Biochemist: The target is a type II toxin-antitoxin system RelE/ParE family toxin from Embleya hyalina: MSYAVAYAPAAEVELRRLGPDPLRAFERGMGVLARDPYGHGSGPARAGYEDCRDATVADVVIRYEVSKSVLRVTVVRATPSPF

The starting antibody Fv, numbered sequentially along its heavy (H:) and light (L:) chains, is: VH: QVQLQESGPGLVKPSQTLSLTCTVSGGSLTSRRYAWSWIRQPPGKGLEWIGVINHKGRTYYSPSLKSRVSISWDTSKNQFSLKLSSVTPADTAVYYCARLRIEGWSVDFDYWGQGTMVTVSS VL: QSALTQPPSVSGTPGQSVTISCAGANNNVDFGDFVSWYQQLPGTAPKLMIYKNSERPSGIPDRFSGSKSGNTASLTISGLQAEDEADYYCASYDGGRRMVFGTGTKLTVL

Computed backbone of the complex, before any changes:
């Protein structure tokens, strides 16, 4: 079962700055994340807040929210990897 | 375990190019989530970040040194290098190489070389 | 560039707790709000003591702890021992593809 992926405006702005190849790699990685949004390579953004998570997807660092009841992942922030 | 070792001349004359190499063992330069950095410390002073080369070979430099610094690598030898041009005595420092670990929003230096002293003097 | 501000020195006696502050740390919710701490014993390379504000690498005693509130991070050393005498540096990512070190703190154990 795969979660639907949505993007907040701030995340969309940053993702539009990617070129075609980085964007395709990011989209493939989000497909993997959407199948298991609590999987390896992600973690809670703060202790005790299991559904607000950080991960790195194809050299883009994201913060996302998991809405289990509607099977949705919302990417609320995105930045290029620090380096 | 990962180990880093700096090498290069200990004495450089003013206006010349300082050139150092870091040899990495126990890990690959192209491993994801790691980048490779140079840091320096003038005698009796604090740590100063110089720059970094990431797992894809892209470089980022401290703005104060950007016009004079170049970091490169040779992945077949598992080595990365620092060149600092037009040196002055103010560039006298211990130079460290270090592994930069990137985990989500977190960035830290988890392994360091022992450091090599470089003196810039006539 | 901008350094993170640390007190130049702190001191304590064996068994005490001491705290070293690191001011000006980024509090950007998008990135760059994590601080790491390094111990530099005399004549040696720095060693990672704390990362992600409060996490200890394997092998670091739990008497070393870290916290961050707003733009100020703190390293606390409880049960102070003679071998803790060293220079301590904080560091953080500034959000602009730069790492920034603190100004450094000399810890003296009296």
């Amino acid at each position: 079962m795969s979660y639907a992926v949505a993007y907040a405006p701030a995340a969309e702005v940053e993702l539009r700055r990617l070129g075609p190849d980085p964007l395709r790699a990011f989209e493939r990685g989000m497909g993997v994340l959407a199948r298991d949004p609590y999987g390896h390579g992600s973690g809670p953004a703060r202790a005790g807040y299991e559904d607000c998570r950080d991960a790195t997807v194809a050299d883009v660092v994201i913060r996302y929210e998991v809405s289990k009841s509607v099977l949705r992942v919302t990417v609320v922030r995105a930045t290029p990897s620090p380096f | 375990q990962v180990q880093l070792q700096e090498s290069g001349p200990g004495l450089v004359k003013p206006s010349q190019t300082l050139s150092l190499t870091c040899t990495v063992s126990g890990g690959s330069l192209t491993s994801r989530r790691y980048a490779w950095s140079w840091i320096r410390q003038p005698p009796g002073k604090g740590l100063e970040w110089i720059g970094v080369i990431n797992h894809k070979g892209r470089t980022y430099y401290s703005p104060s040194l950007k016009s004079r610094v170049s970091i490169s690598w040779d992945t077949s030898k598992n080595q990365f290098s620092l060149k600092l041009s037009s040196v002055t005595p103010a560039d006298t420092a211990v130079y460290y190489c270090a592994r930069l670990r990137i985990e989500g929003w977190s960035v830290d230096f988890d392994y360091w070389g022992q450091g090599t002293m470089v003196t810039v003097s006539s | 560039q901008s350094a993170l501000t640390q007190p130049p020195s702190v001191s304590g006696t064996p068994g005490q707790s001491v705290t070293i502050s690191c001011a000006g740390a980024n509090n950007n919710v998008d990135f760059g709000d994590f601080v790491s701490w390094y111990q530099q014993l005399p004549g040696t390379a720095p060693k990672l003591m704390i990362y992600k504000n409060s996490e200890r690498p394997s092998g670091i005693p739990d008497r070393f702890s870290g916290s961050k509130s707003g733009n100020t991070a703190s390293l606390t050393i409880s049960g102070l021992q003679a071998e803790d005498e060293a220079d301590y540096y904080c560091a953080s990512y500034d959000g602009g593809r730069r790492m920034v070190f603190g100004t450094g703190t000399k810890l003296t154990v009296l």

Structural biologist: However plausible, the structures and binding effects here are computed, not measured.

Biochemist: Where do H:L100R and L:F31W land in the predictions, relative to the starting baseline?

Structural biologist: Far below it. H:L100, in CDR-H3, packs against the target's F83, while L:F31 has no steady contact. The variant has no reliable pose. A charge may be unwelcome beside F83, but either substitution could be responsible.

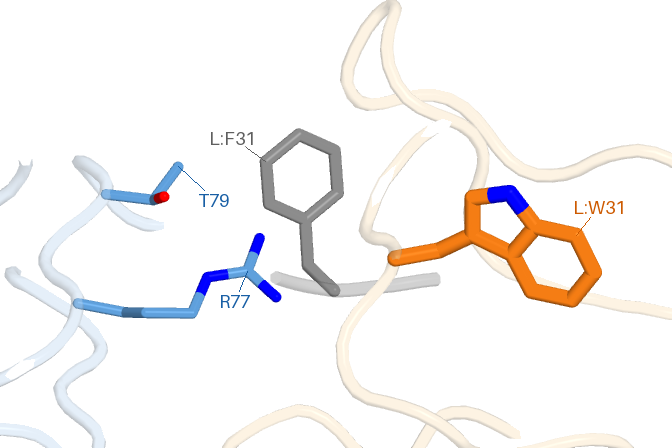
L:F31W near target R77 and T79, with the old side chain gray, the new orange and target residues blue. Here and below, any dashes link polar atoms that lie close in one sampled model; only those that persist from model to model count as bonds in the text.

Biochemist: In the model, do H:L100E and H:G104N tighten or loosen the complex?

Structural biologist: They loosen it greatly, leaving no dependable pose. H:G104 only grazes target T56, V61 and P82. Both charges at H:100 now accompany large losses, suggesting it needs a nonpolar side chain, though neither is tested alone.

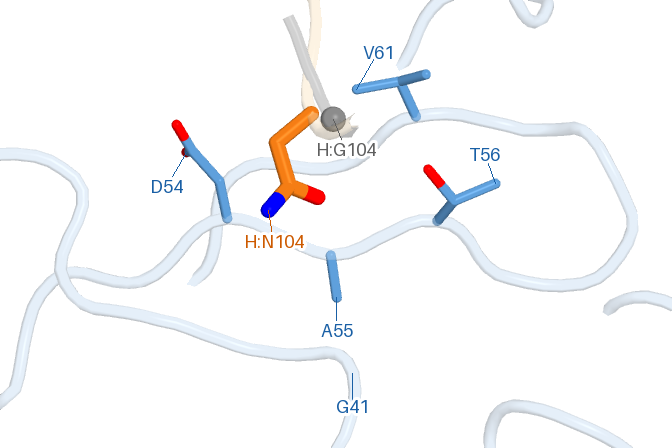
H:G104N, laid onto the earlier pose, with target G41, D54, A55, T56 and V61.

Biochemist: Is the design with H:I102L and L:F31Y a stronger predicted binder?

Structural biologist: No, about equivalent. Isoleucine packs on target P82 and F83, whereas leucine only brushes F83, so that packing seems dispensable. Neither ring at L:31 makes steady contact.

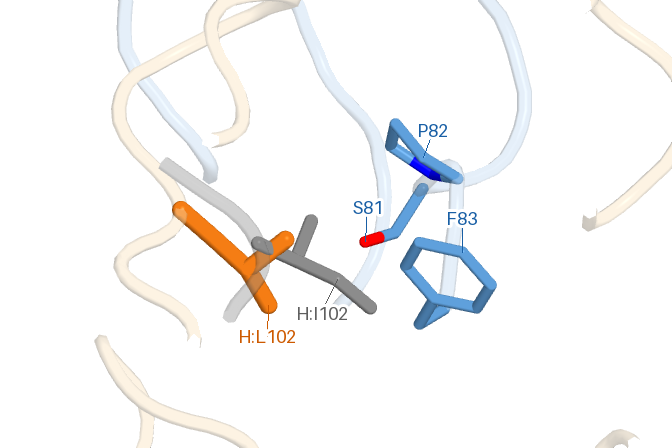
H:I102L with target S81, P82 and F83.

Biochemist: Is predicted binding worse or better with H:R33P and L:D30S?

Structural biologist: Neither. H:33 has no steady contact before or after. Serine loses the CDR-L1 salt bridge from L:D30 to target R77, but the L:F31 backbone hydrogen-bonds to R77 and H:W105 trades target T79 for R77, perhaps compensating.

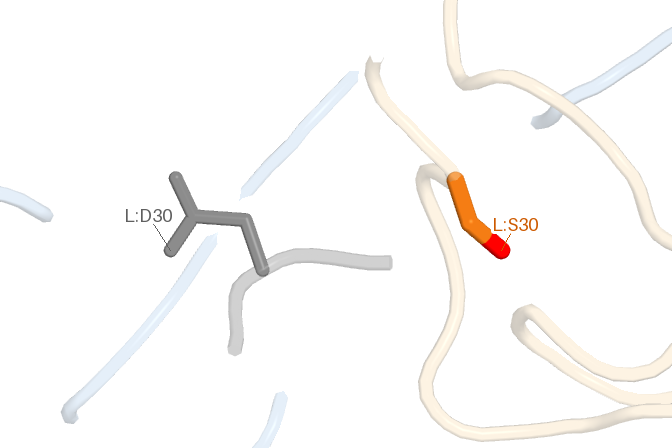
L:D30S, with the old binder laid onto the new pose and no target residue close enough to draw.

Biochemist: True or false: L:D30L with L:R97G is predicted to outperform the baseline.

Structural biologist: False, they roughly tie. Leucine gives up the R77 bridge and packs on target T79, while H:W105 again shifts to R77. L:R97 only skims target P80 through F83, so glycine has little to lose.

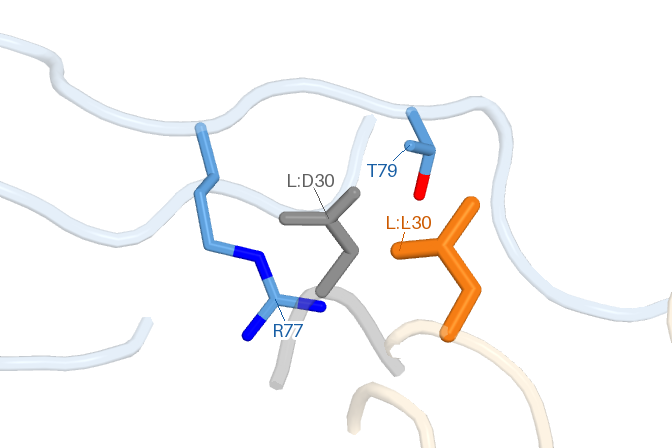
L:D30L with target R77 and T79.

Biochemist: Is the modelled binder improved by H:Y60F?

Structural biologist: It appears not; little changes. Both rings at this CDR-H2 position pack on target F83, so the hydroxyl seems unnecessary.

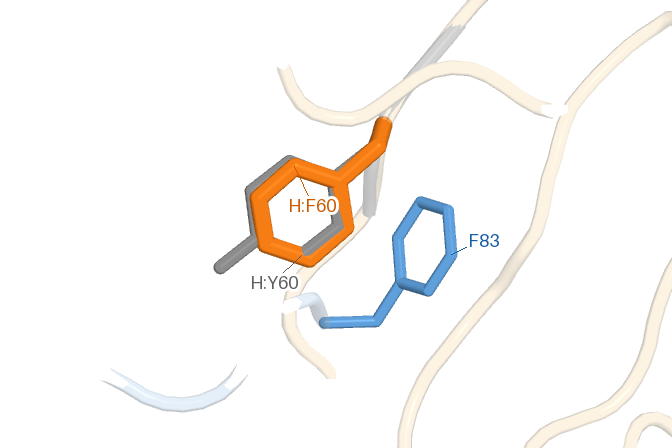
H:Y60F and target F83, with the old binder laid onto the new pose.

Biochemist: Where is the design with H:N54L and H:G104M predicted to land?

Structural biologist: Below the baseline, without a trustworthy pose. H:N54 packs on target F83 and hydrogen-bonds to its backbone, which a leucine side chain cannot do. Methionine also adds bulk where glycine hardly touches the target, so the cause is unresolved.

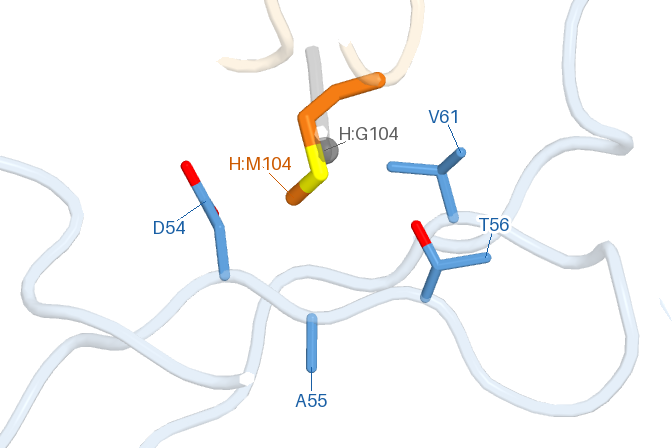
H:G104M with target D54, A55, T56 and V61.

Biochemist: Do L:D30Y and L:F31I tighten or loosen the modelled complex?

Structural biologist: Neither. The new side chains make no steady contact, but L:D33 takes over the salt bridge to target R77, and H:W105 moves from T79 to R77. A neighbouring acid can apparently stand in.

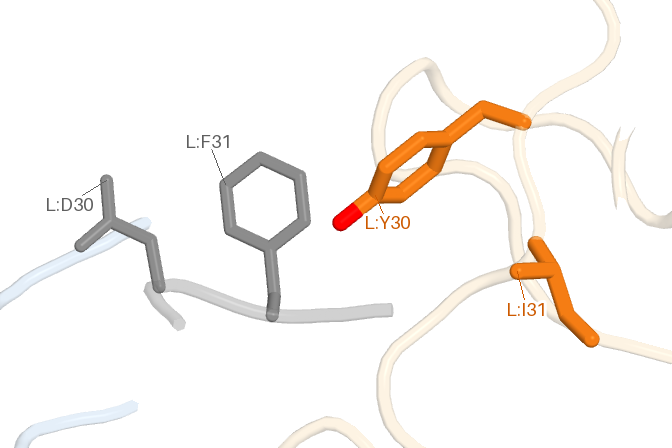
L:D30Y and L:F31I, with the old binder laid onto the new pose and no target residue close enough to draw.

Biochemist: Does L:D30G alone give a stronger predicted binder?

Structural biologist: No, an equivalent one. The R77 bridge dwindles to a faint touch and H:W105 loses T79. With no replacement bridge appearing, L:D30 seems to contribute little.

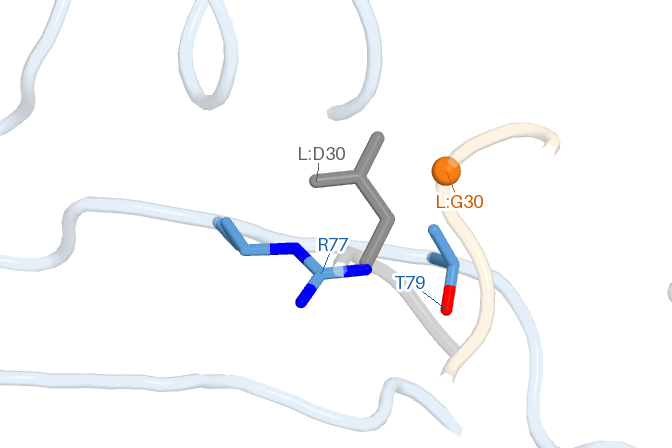
L:D30G with target R77 and T79.

Biochemist: Is computed binding worse or better with H:W105F?

Structural biologist: Better, and this becomes the baseline. Phenylalanine keeps tryptophan's packing on target D54, V61, I62, R63 and T79 and adds R77, so the smaller ring may sit better on these strands. H:R32 gains a salt bridge and H:H55 a hydrogen bond to target D59, and L:D30 bonds to T79. H:I102 loses F83, and H:V107 loses P82.

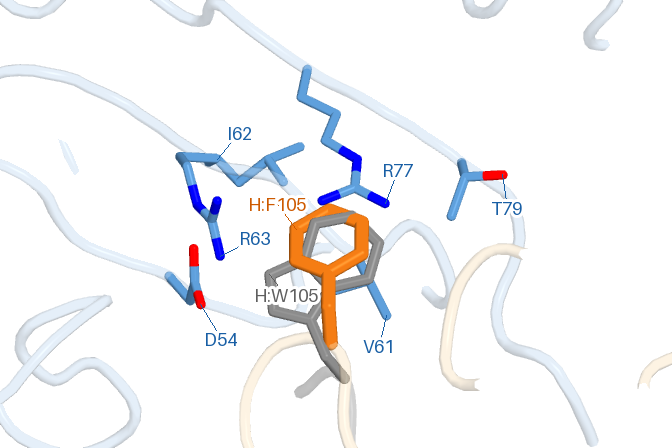
H:W105F with target D54, V61, I62, R63, R77 and T79.

Biochemist: True or false: H:Y60R would outperform this baseline in the model.

Structural biologist: False, it would underperform. Arginine still packs on target F83, so the contacts alone don't explain it. A flexible, charged side chain probably suits that ring less than another aromatic does.

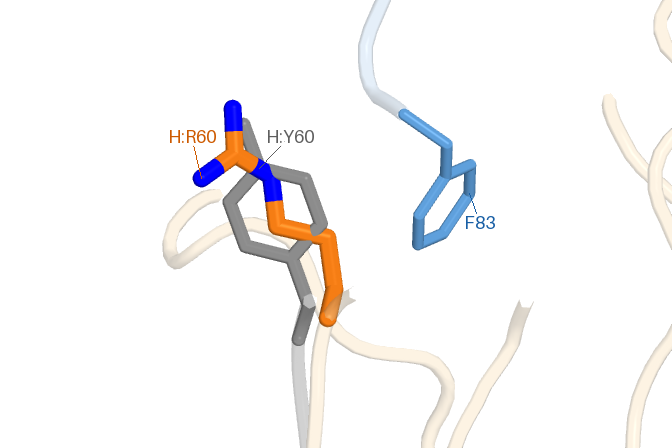
H:Y60R with target F83.

Biochemist: Do H:G104H and L:F34Y improve the predicted binder?

Structural biologist: It appears so, and both carry forward. Glycine only brushes target D54 and V61; histidine packs on D54 and A55 and hydrogen-bonds to the G41 backbone and to T56, including its backbone. L:34 goes from no steady contact to bonding with target R63 and the A45 backbone. Both add polar groups that find partners, so the credit can't be divided.

Elsewhere, L:D33 bridges to R77, and H:I102 and H:V107 recover their packing, while the recent bonds to D59 and T79 disappear.

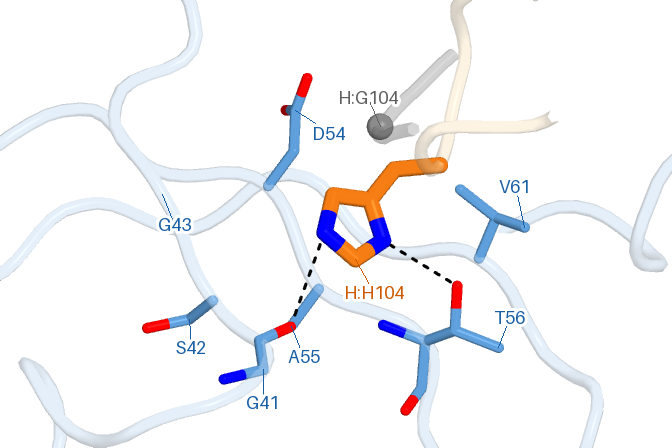
H:G104H with target G41, S42, G43, D54, A55, T56 and V61.

Biochemist: Where does H:Y60W land in the predictions?

Structural biologist: On par with the baseline. Tryptophan packs on target F83 as tyrosine does, suggesting that aromatic character matters more than ring size.

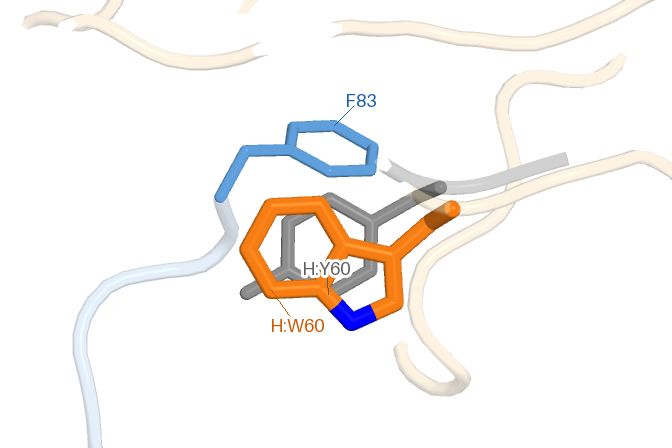
H:Y60W with target F83.

Biochemist: Do H:V107Y and L:D33E tighten or loosen the computed complex?

Structural biologist: They tighten it, giving a new baseline. Valine packs on target P82; tyrosine covers both P82 and F83. Glutamate, one carbon longer than aspartate, bridges to target R63 as well as R77. Either could drive the gain. L:K52 also bonds to the target's P44 backbone, while H:W49 leaves F83, H:I102 leaves P82 and H:N54 loses its hydrogen bond.

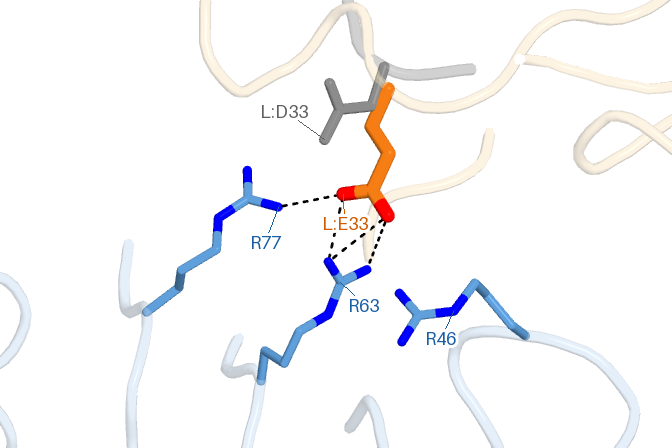
L:D33E with target R46, R63 and R77.

Biochemist: Is the design with H:N54L and H:Y60V a stronger predicted binder?

Structural biologist: No, weaker. Both positions still pack on target F83, but H:K56 loses its salt bridge to D59 and L:F31 its packing on T79. This baseline already lacks the H:N54 hydrogen bond, so losing it can't be the reason. Removing the H:60 ring may matter, though leucine could too.

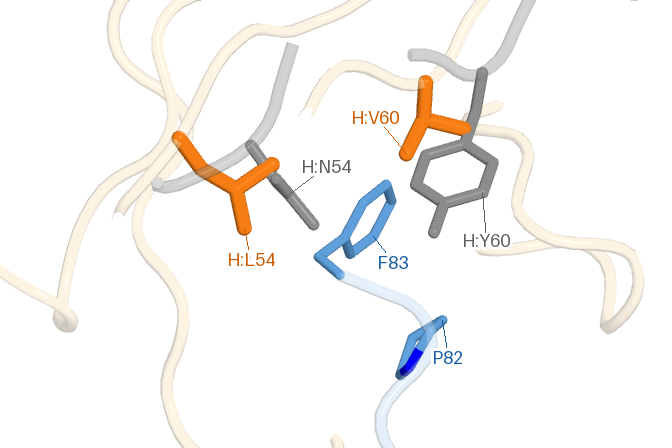
H:Y60V and H:N54L with target P82 and F83.

Biochemist: Is modelled binding worse or better with H:L100H and H:Y107P?

Structural biologist: Far worse, with no credible pose. Both original residues pack on target F83, and H:Y107 also on P82. Histidine is another polar replacement at H:100, and proline could distort CDR-H3; their effects can't be separated.

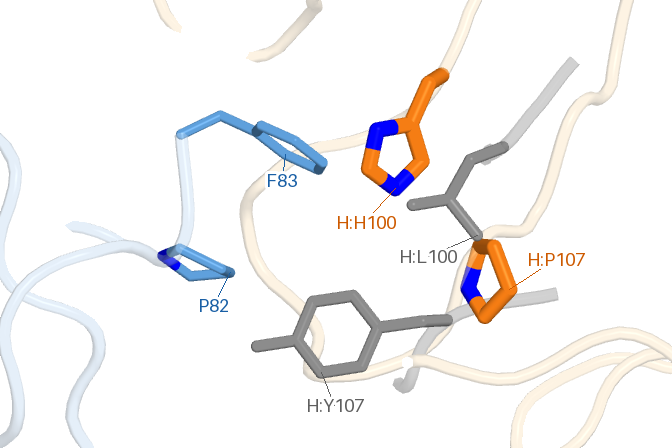
H:Y107P and H:L100H with target P82 and F83.

Biochemist: True or false: H:Y107H is expected to outperform the baseline.

Structural biologist: False, they about tie. Histidine keeps target F83 but loses P82, so a smaller ring seems sufficient.

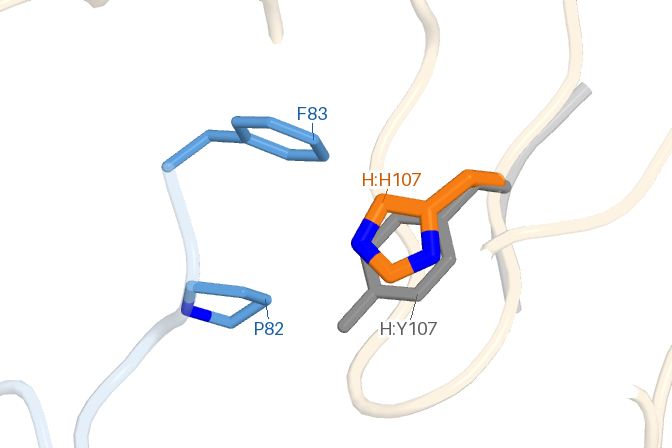
H:Y107H with target P82 and F83.

Biochemist: Is the modelled binder improved by reverting with H:H104G and H:Y107V?

Structural biologist: It appears not; binding worsens. Glycine loses histidine's hydrogen bonds and packing, and valine only grazes target P82 and F83. The light chain's links from L:E33 to R63, L:Y34 to A45 and L:K52 to P44 also vanish. Contacts regained by H:W49, H:I102 and L:D30 apparently don't compensate. The two heavy-chain residues may help position the light chain.

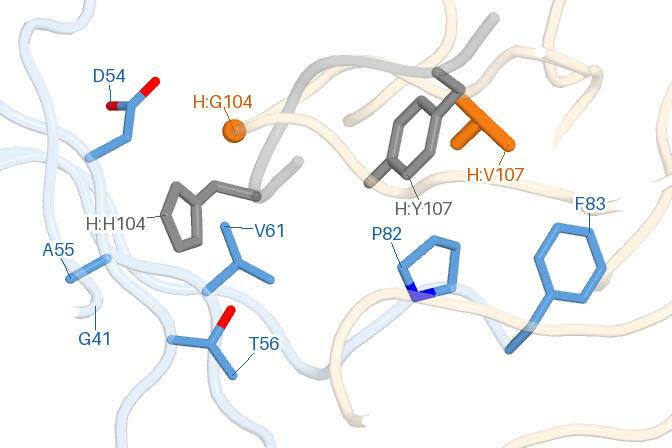
H:H104G and H:Y107V with target G41, D54, A55, T56, V61, P82 and F83.

Biochemist: Which design is best overall?

Structural biologist: The one carrying H:G104H, H:W105F, H:V107Y, L:D33E and L:F34Y. It has a confidently modelled interface and is predicted to bind far better than the start: VH: QVQLQESGPGLVKPSQTLSLTCTVSGGSLTSRRYAWSWIRQPPGKGLEWIGVINHKGRTYYSPSLKSRVSISWDTSKNQFSLKLSSVTPADTAVYYCARLRIEHFSYDFDYWGQGTMVTVSS VL: QSALTQPPSVSGTPGQSVTISCAGANNNVDFGEYVSWYQQLPGTAPKLMIYKNSERPSGIPDRFSGSKSGNTASLTISGLQAEDEADYYCASYDGGRRMVFGTGTKLTVL

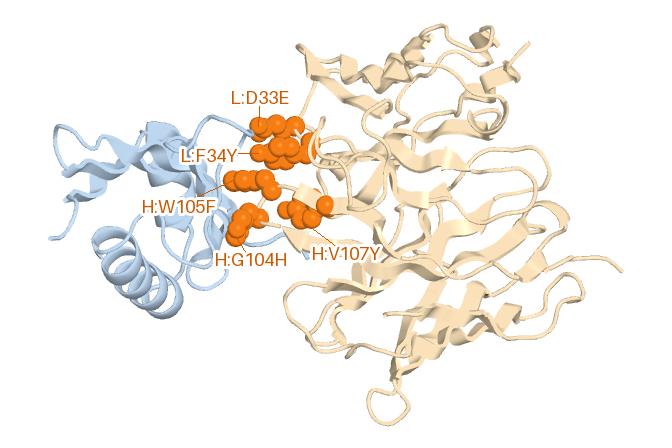
The final complex, target pale blue and binder pale orange, with side chains that differ from the start as orange spheres.

Biochemist: What does this target want from a binder?

Structural biologist: The predictions favor a largely hydrophobic pocket around its terminal P82 and F83: leucine at H:100, an aromatic at H:60 and tyrosine or histidine at H:107, supported by H:V52, H:N54, L:Y93, L:R97 and L:M99. On the target's strands, they prefer phenylalanine to tryptophan at H:105.

Around that core, they favor matched polar groups: H:H104 for target G41 and T56, L:Y34 for A45 and R63, L:E33 for R63 and R77, and H:K56 for D59. L:30 tolerates varied side chains.

They argue against arginine at H:60 and, less certainly because these come only in pairs, against polar or charged residues at H:100, leucine at H:54, valine at H:60, asparagine or methionine at H:104 and proline at H:107.